Student: What are we starting from?

Tutor: A nanobody against an IS3/IS911 family transposase from Bacteroidota, possibly just one domain of it. All structures and outcomes here come from computation, not experiment.

Student: The target sequence is: MINFNSYNDEKKQKKIYIAFKTKVAIEASRERETLSELAKRFEIHPNQISIWKREFLDNAENAFASKNKKEDTDNQVDKLYQKIGQLEMENDFLKKSYLKIKP

The starting nanobody, numbered sequentially along its chain, is: QVQLVEYGGGSVQAGGYLRLSCVASGSTRSIVWMGWYRQAPGKERELVASIILDGGTNYADSVKGRFTISRDNAKNTVYLQMNSLKPEDTAVYYCAARSFADWDRRYWGQGTQVTVSS

In silico complex, binder last:
């Protein structure tokens, strides 16, 4: 049985943990400290810091790939206009059918 | 405020084992790191083992292969399984937690005595 408060607490903890990993990865990416120095300061295994740094840097290109997200949005707008057009055609059909029945 | 309570300390013969536990309560949502320190008489407090939320662990060289840290996130509890105990492991063991919000601050338990006799 899942407690609603327990579920919300888990969501908040995961969000805070993501922020923590981001902070560590940013500190490592600044290259002001060696992995050994960071591991000592954070008291986390240096392999873990290295993994988070790599994941952060490997995904940094996505910040500059927002053009692809804009293209996906433009496709969604196009789909909405197609749907609007279809609904207008269906409305016109229904109006014609109503007028034929009306005495 | 985070409160930490340690359990499981005691006296054992060399070669024996003990299991410590630490229960966290209070404002535990921002805790992303938990660990164990120890302090022998006349020595500085040293990190023994730590664990982060993903389960990643870190150990002092002197305990690798003998001690295992683990965490039950649902209970906000961390465990230290201590095997193949040596007289050199005799110390007061302290549970600690660190939060993301004030990483420079550690929350401490009261400590539990572990004594390993020859």
């Amino acid at each position: 049985m899942i407690n609603f408060n327990s579920y919300n607490d888990e969501k908040k903890q995961k969000k805070i943990y993501i922020a923590f990993k981001t902070k560590v990865a940013i500190e490592a990416s600044r290259e002001r400290e060696t992995l050994s120095e960071l591991a000592k300061r954070f008291e986390i295994h240096p392999n873990q810091i290295s993994i988070w740094k790599r994941e952060f840097l490997d995904n940094a290109e996505n910040a500059f790939a927002s053009k692809n997200k804009k293209e996906d949005t433009d496709n969604q707008v196009d789909k909405l206009y197609q749907k609007i057009g279809q609904l207008e055609m269906e409305n016109d059909f229904l109006k014609k059918s109503y007028l034929k029945i009306k005495p | 405020q985070v409160q930490l309570v340690e359990y499981g300390g005691g006296s054992v013969q060399a070669g024996g084992y003990l299991r410590l536990s630490c229960v966290a309560s209070g404002s535990t949502r921002s805790i992303v790191w938990m660990g164990w320190y120890r302090q022998a008489p006349g020595k500085e407090r040293e990190l023994v083992a730590s664990i982060i939320l993903d389960g990643g662990t870190n150990y002092a060289d002197s305990v690798k292969g003998r001690f295992t840290i683990s965490r039950d996130n649902a209970k906000n509890t961390v465990y230290l399984q201590m095997n193949s105990l040596k007289p050199e492991d005799t110390a007061v063991y302290y549970c600690a937690a660190r939060s993301f919000a004030d990483w420079d601050r550690r929350y401490w338990g009261q400590g539990t005595q572990v004594t390993v006799s020859s």

How does it sit?

Tutor: All three CDR loops meet a mostly helical surface. Binder Val32 and Phe100 cover a hydrophobic patch around target Phe20, while Trp33, Tyr37, Ser50, Arg98 and Arg106 surround the target's loop residue Glu43.

Student: The first step is R98K with F100Y, in CDR3. What do the originals touch?

Tutor: Arg98 bonds to target Glu43 and the Arg41 backbone; Phe100 lies against target Ile16, Ala19, Phe20 and Lys23. The pair ranks worse. Lys98 keeps the salt bridge but bonds to the Phe42 backbone instead, and Tyr100 loses Lys23. Either could be responsible.

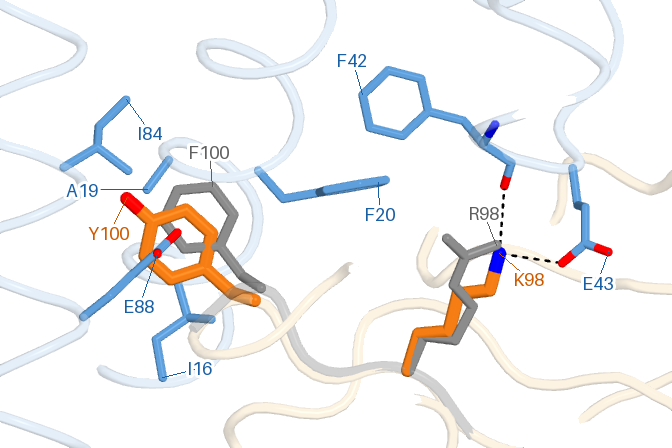
R98K and F100Y near target Ile16, Phe20, Phe42 and Glu43, with old side chains gray, new ones orange and target residues blue. Dashes in these pictures mark polar contacts in a single prediction; the discussion ignores those that don't recur across predictions.

Student: And I52L, in CDR2?

Tutor: Ile52 nestles against target Ile44, Gln48 and Trp52. The substitution is predicted to be beneficial and enters the working design. Leucine has the same partners, so its different branching may simply fit better.

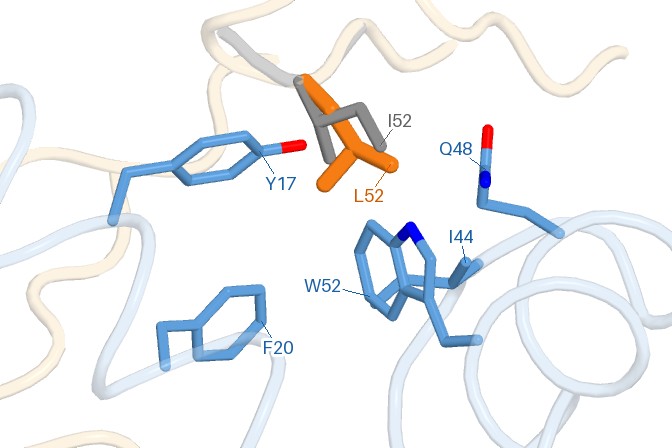
I52L among target Ile44, Gln48 and Trp52.

Student: What about R29E with R98W?

Tutor: CDR1's Arg29 pairs with target Asp9 and touches Ile16 and the like-charged Lys12; Arg98 pairs with target Glu43. The modelled interaction gets much weaker. Glu29 touches only Lys12, and Trp98 rests on target Arg41 and Phe42. Both salt bridges vanish, and tryptophan may crowd the Glu43 site.

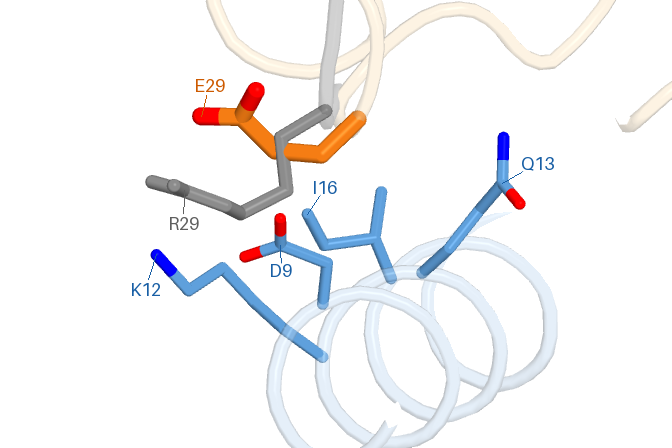
R29E beside target Asp9, Lys12, Gln13 and Ile16.

Student: S30D with L53S?

Tutor: Ser30 touches target Ile16, and Leu53 spans target Gln13 and Tyr17. This is expected to hurt. Asp30 puts a charge beside hydrophobic Ile16, while the smaller Ser53 loses Gln13; both could contribute.

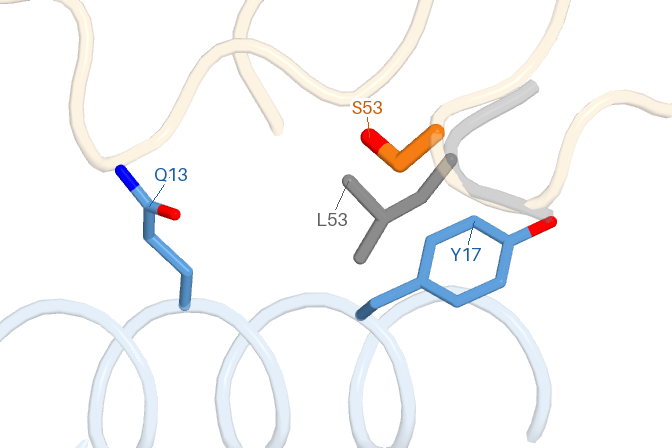
L53S beside target Gln13 and Tyr17.

Student: F100I with R106L?

Tutor: Phe100 covers the hydrophobic patch, and Arg106 forms a salt bridge with target Glu43. The variant ranks far worse. No reliable pose emerges, so I can only infer that losing the ring, the charge or both is costly.

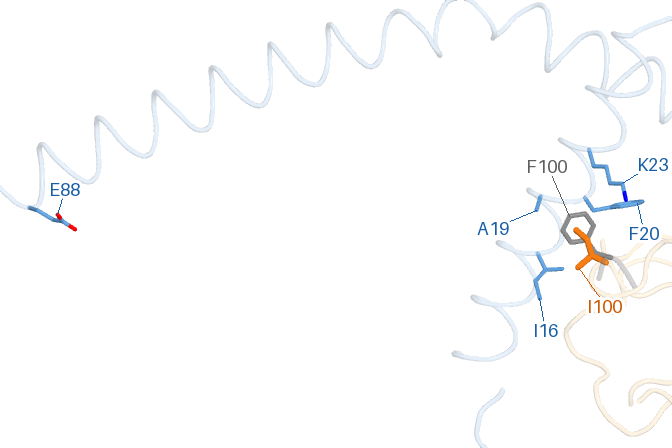
F100I with target Ile16, Ala19, Phe20 and Lys23.

Student: D54E with A101F?

Tutor: Asp54 touches and hydrogen-bonds to target Tyr17, while Ala101 has no consistent partner. The step is predicted to be neutral and is not kept. Glu54 trades the hydrogen bond for a salt bridge with target Lys21, and Phe101 reaches Ile16. New contacts need not bring a net gain.

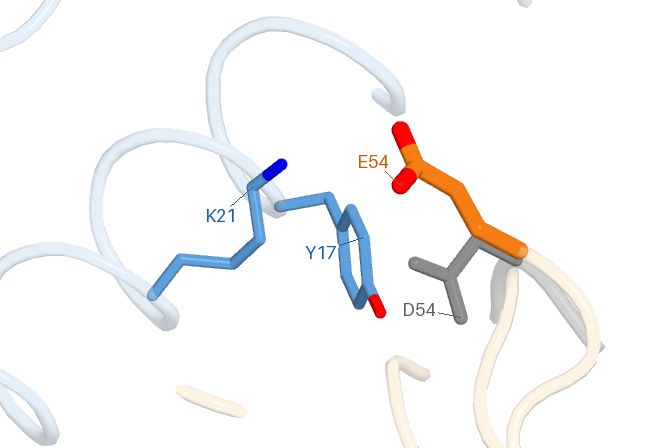
D54E near target Tyr17 and Lys21.

Student: How about D54S with F100V?

Tutor: Those originals meet target Tyr17 and the hydrophobic patch, respectively. The change is predicted to be very harmful. Ser54 preserves the Tyr17 contacts, but Val100 misses target Ala19 and Lys23. Valine may be too small, though serine is not cleared.

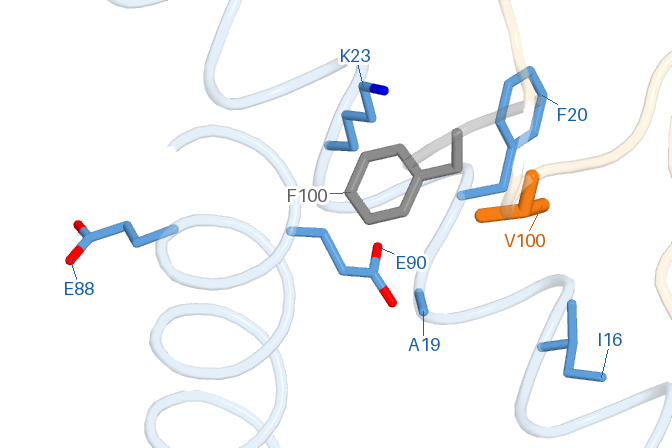
F100V facing target Ile16, Ala19, Phe20 and Lys23.

Student: And D54S with N58H?

Tutor: Asp54 bonds to target Tyr17, and Asn58 leans on target Ile44 and His45. This ranks far worse. The model finds no convincing pose, leaving no contacts to explain why.

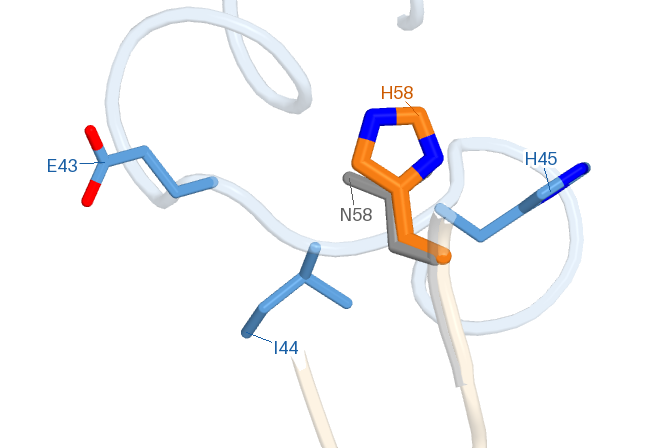
N58H, overlaid on the earlier pose, near target Glu43, Ile44 and His45.

Student: What happens with S50K and D102E?

Tutor: Ser50 hydrogen-bonds to the backbone of target Glu43; Asp102 makes no lasting contact. The pair is predicted to be deleterious. Glu102 stays unengaged and Lys50 keeps the bond, but framework residues Tyr37 and Leu47 lose Glu43. The long lysine probably disturbs its neighbours.

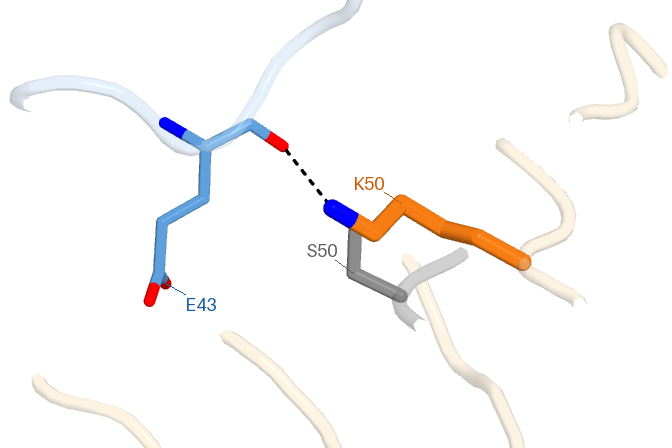
S50K next to target Glu43.

Student: S30G by itself?

Tutor: Ser30 rests against target Ile16. Removing its side chain is predicted to be harmless but no help, so the working design stands. Gly30 only grazes Ile16, while binder Arg29 picks up target Gln13. Serine apparently contributes little.

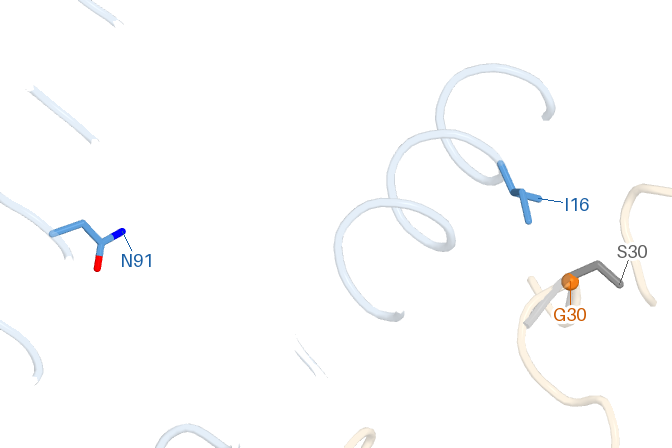
S30G near target Ile16.

Student: R29K with S50H?

Tutor: Arg29 meets target Asp9, Lys12 and Ile16, and Ser50 holds the target's Glu43 backbone. This is expected to hurt badly. Lys29 retains only Asp9. His50 keeps the backbone bond, but binder Leu47 again loses Glu43, suggesting little room for bulk at position 50.

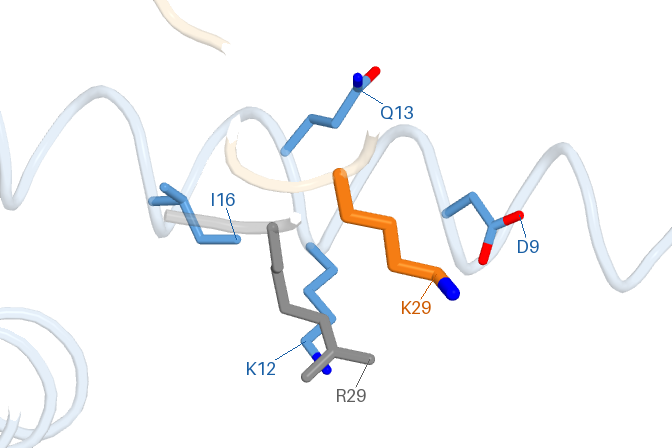
R29K with target Asp9, Lys12, Gln13 and Ile16.

Student: N58G with F100D?

Tutor: Asn58 touches target Ile44 and His45, and Phe100 covers the patch around target Phe20. The modelled interaction weakens sharply. The pose moves, Gly58 disengages, and Asp100 keeps only Ile16 and Phe20. Burying a carboxylate against those greasy side chains is probably costly.

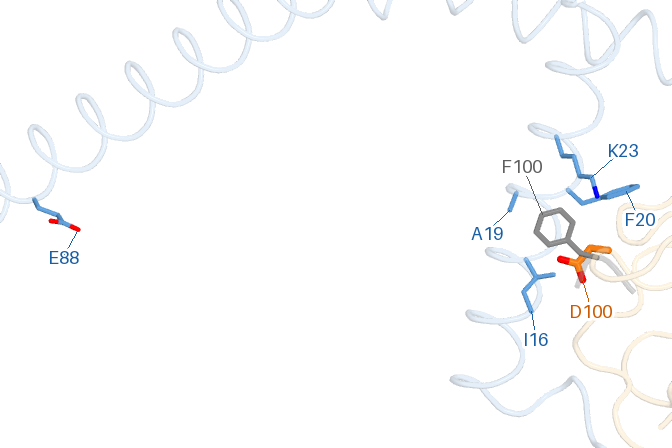
F100D facing target Ile16, Ala19, Phe20 and Lys23.

Student: What about R29L with S30G?

Tutor: Both originals touch target Ile16, and Arg29 also pairs with Asp9 while sitting near Lys12. The combination is predicted to be helpful, and both join the working design. Leu29 lies along target Lys12, Gln13 and Ile16, and Gly30's backbone bonds to Gln13. Since S30G alone changed little, leucine likely drives the gain, perhaps with glycine's help. It packs against the helix without placing a positive charge near Lys12.

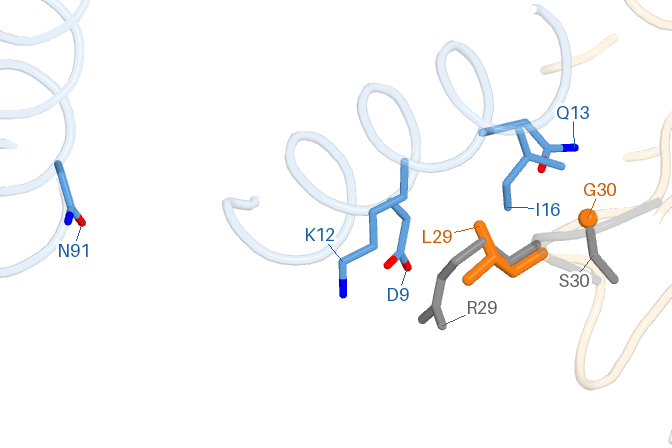
R29L and S30G along target Asp9, Lys12, Gln13 and Ile16.

Student: W33D with D54H?

Tutor: Trp33 covers target Glu43 and bonds to its backbone; Asp54 bonds to target Tyr17. The variant ranks far worse. No pose is trustworthy, but replacing a large ring with a negative charge beside Glu43 is a plausible cause.

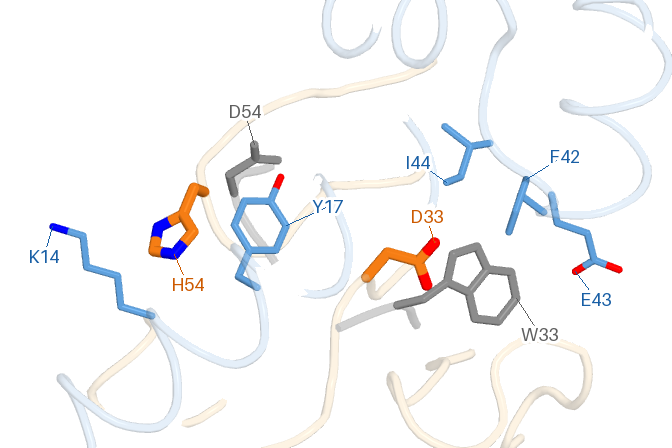
W33D and D54H with target Lys14, Tyr17, Phe42, Glu43 and Ile44.

Student: L53Y with F100L?

Tutor: Leu53 touches target Gln13 and Tyr17; Phe100 touches target Ile16, Ala19, Phe20 and Lys23. The ranking stays about level, and neither is adopted. Tyr53 adds target Lys14, while Leu100 gives up only Lys23. Leucine may cover the patch adequately, or a gain may offset a loss.

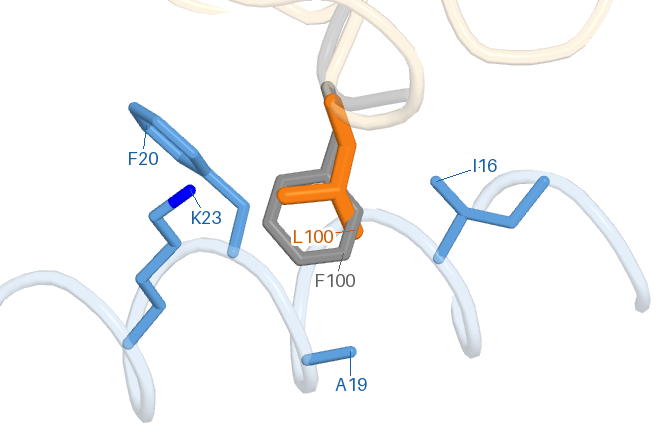
F100L against target Ile16, Ala19, Phe20 and Lys23.

Student: And D54Y with W103Y?

Tutor: Asp54 bonds to target Tyr17, and CDR3's Trp103 presses on target Phe20 and Phe42. The modelled interaction gets stronger, so both are kept. Tyr54 loses the hydrogen bond but lies against target Lys14 and Tyr17. Tyr103 retains both phenylalanines and bonds to the Phe42 backbone, as binder Arg98 now does too. Broader packing and added backbone bonds could explain it, though neither substitution appears alone.

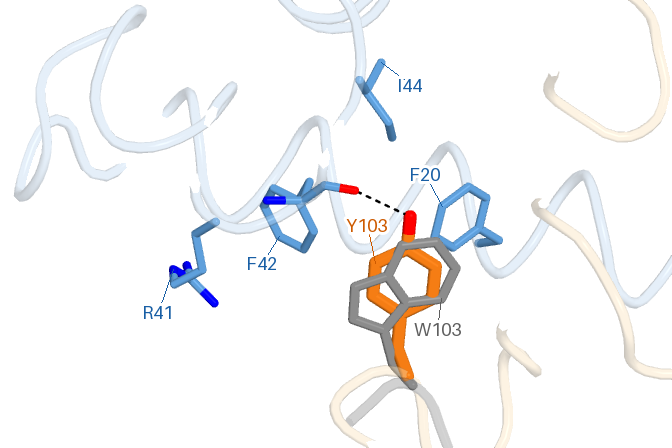
W103Y beside target Phe20, Arg41, Phe42 and Ile44.

Student: Which design comes out best overall?

Tutor: That one, carrying R29L, S30G, I52L, D54Y and W103Y. It ranks far better than the start, with a confidently predicted interface.

Its sequence is: QVQLVEYGGGSVQAGGYLRLSCVASGSTLGIVWMGWYRQAPGKERELVASILLYGGTNYADSVKGRFTISRDNAKNTVYLQMNSLKPEDTAVYYCAARSFADYDRRYWGQGTQVTVSS

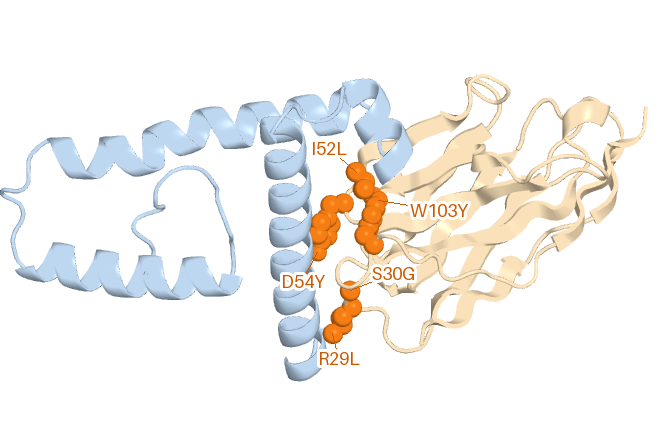
The final complex, with the target pale blue, the binder pale orange and side chains that differ from the start as orange spheres.

Student: So what does this target want from a binder?

Tutor: The predictions favor hydrophobic cover over its helices. On the binder, that means leucine at 29 near target Gln13, leucine at 52 against target Ile44 and Trp52, and a sizeable side chain at 53 by target Tyr17. Position 100 suits phenylalanine, or possibly leucine, over target Ile16, Ala19 and Phe20. Tyrosines at 54 and 103 are favored as a pair, for their rings and for Tyr103's bond to the target backbone.

They also favor preserving the network around target Glu43: binder Trp33, Tyr37, a small Ser50, and positive Arg98 and Arg106. Avoid bulk at 50, small or charged residues at 100, and stripping positive charge from around Glu43, remembering that these warnings all come from paired substitutions.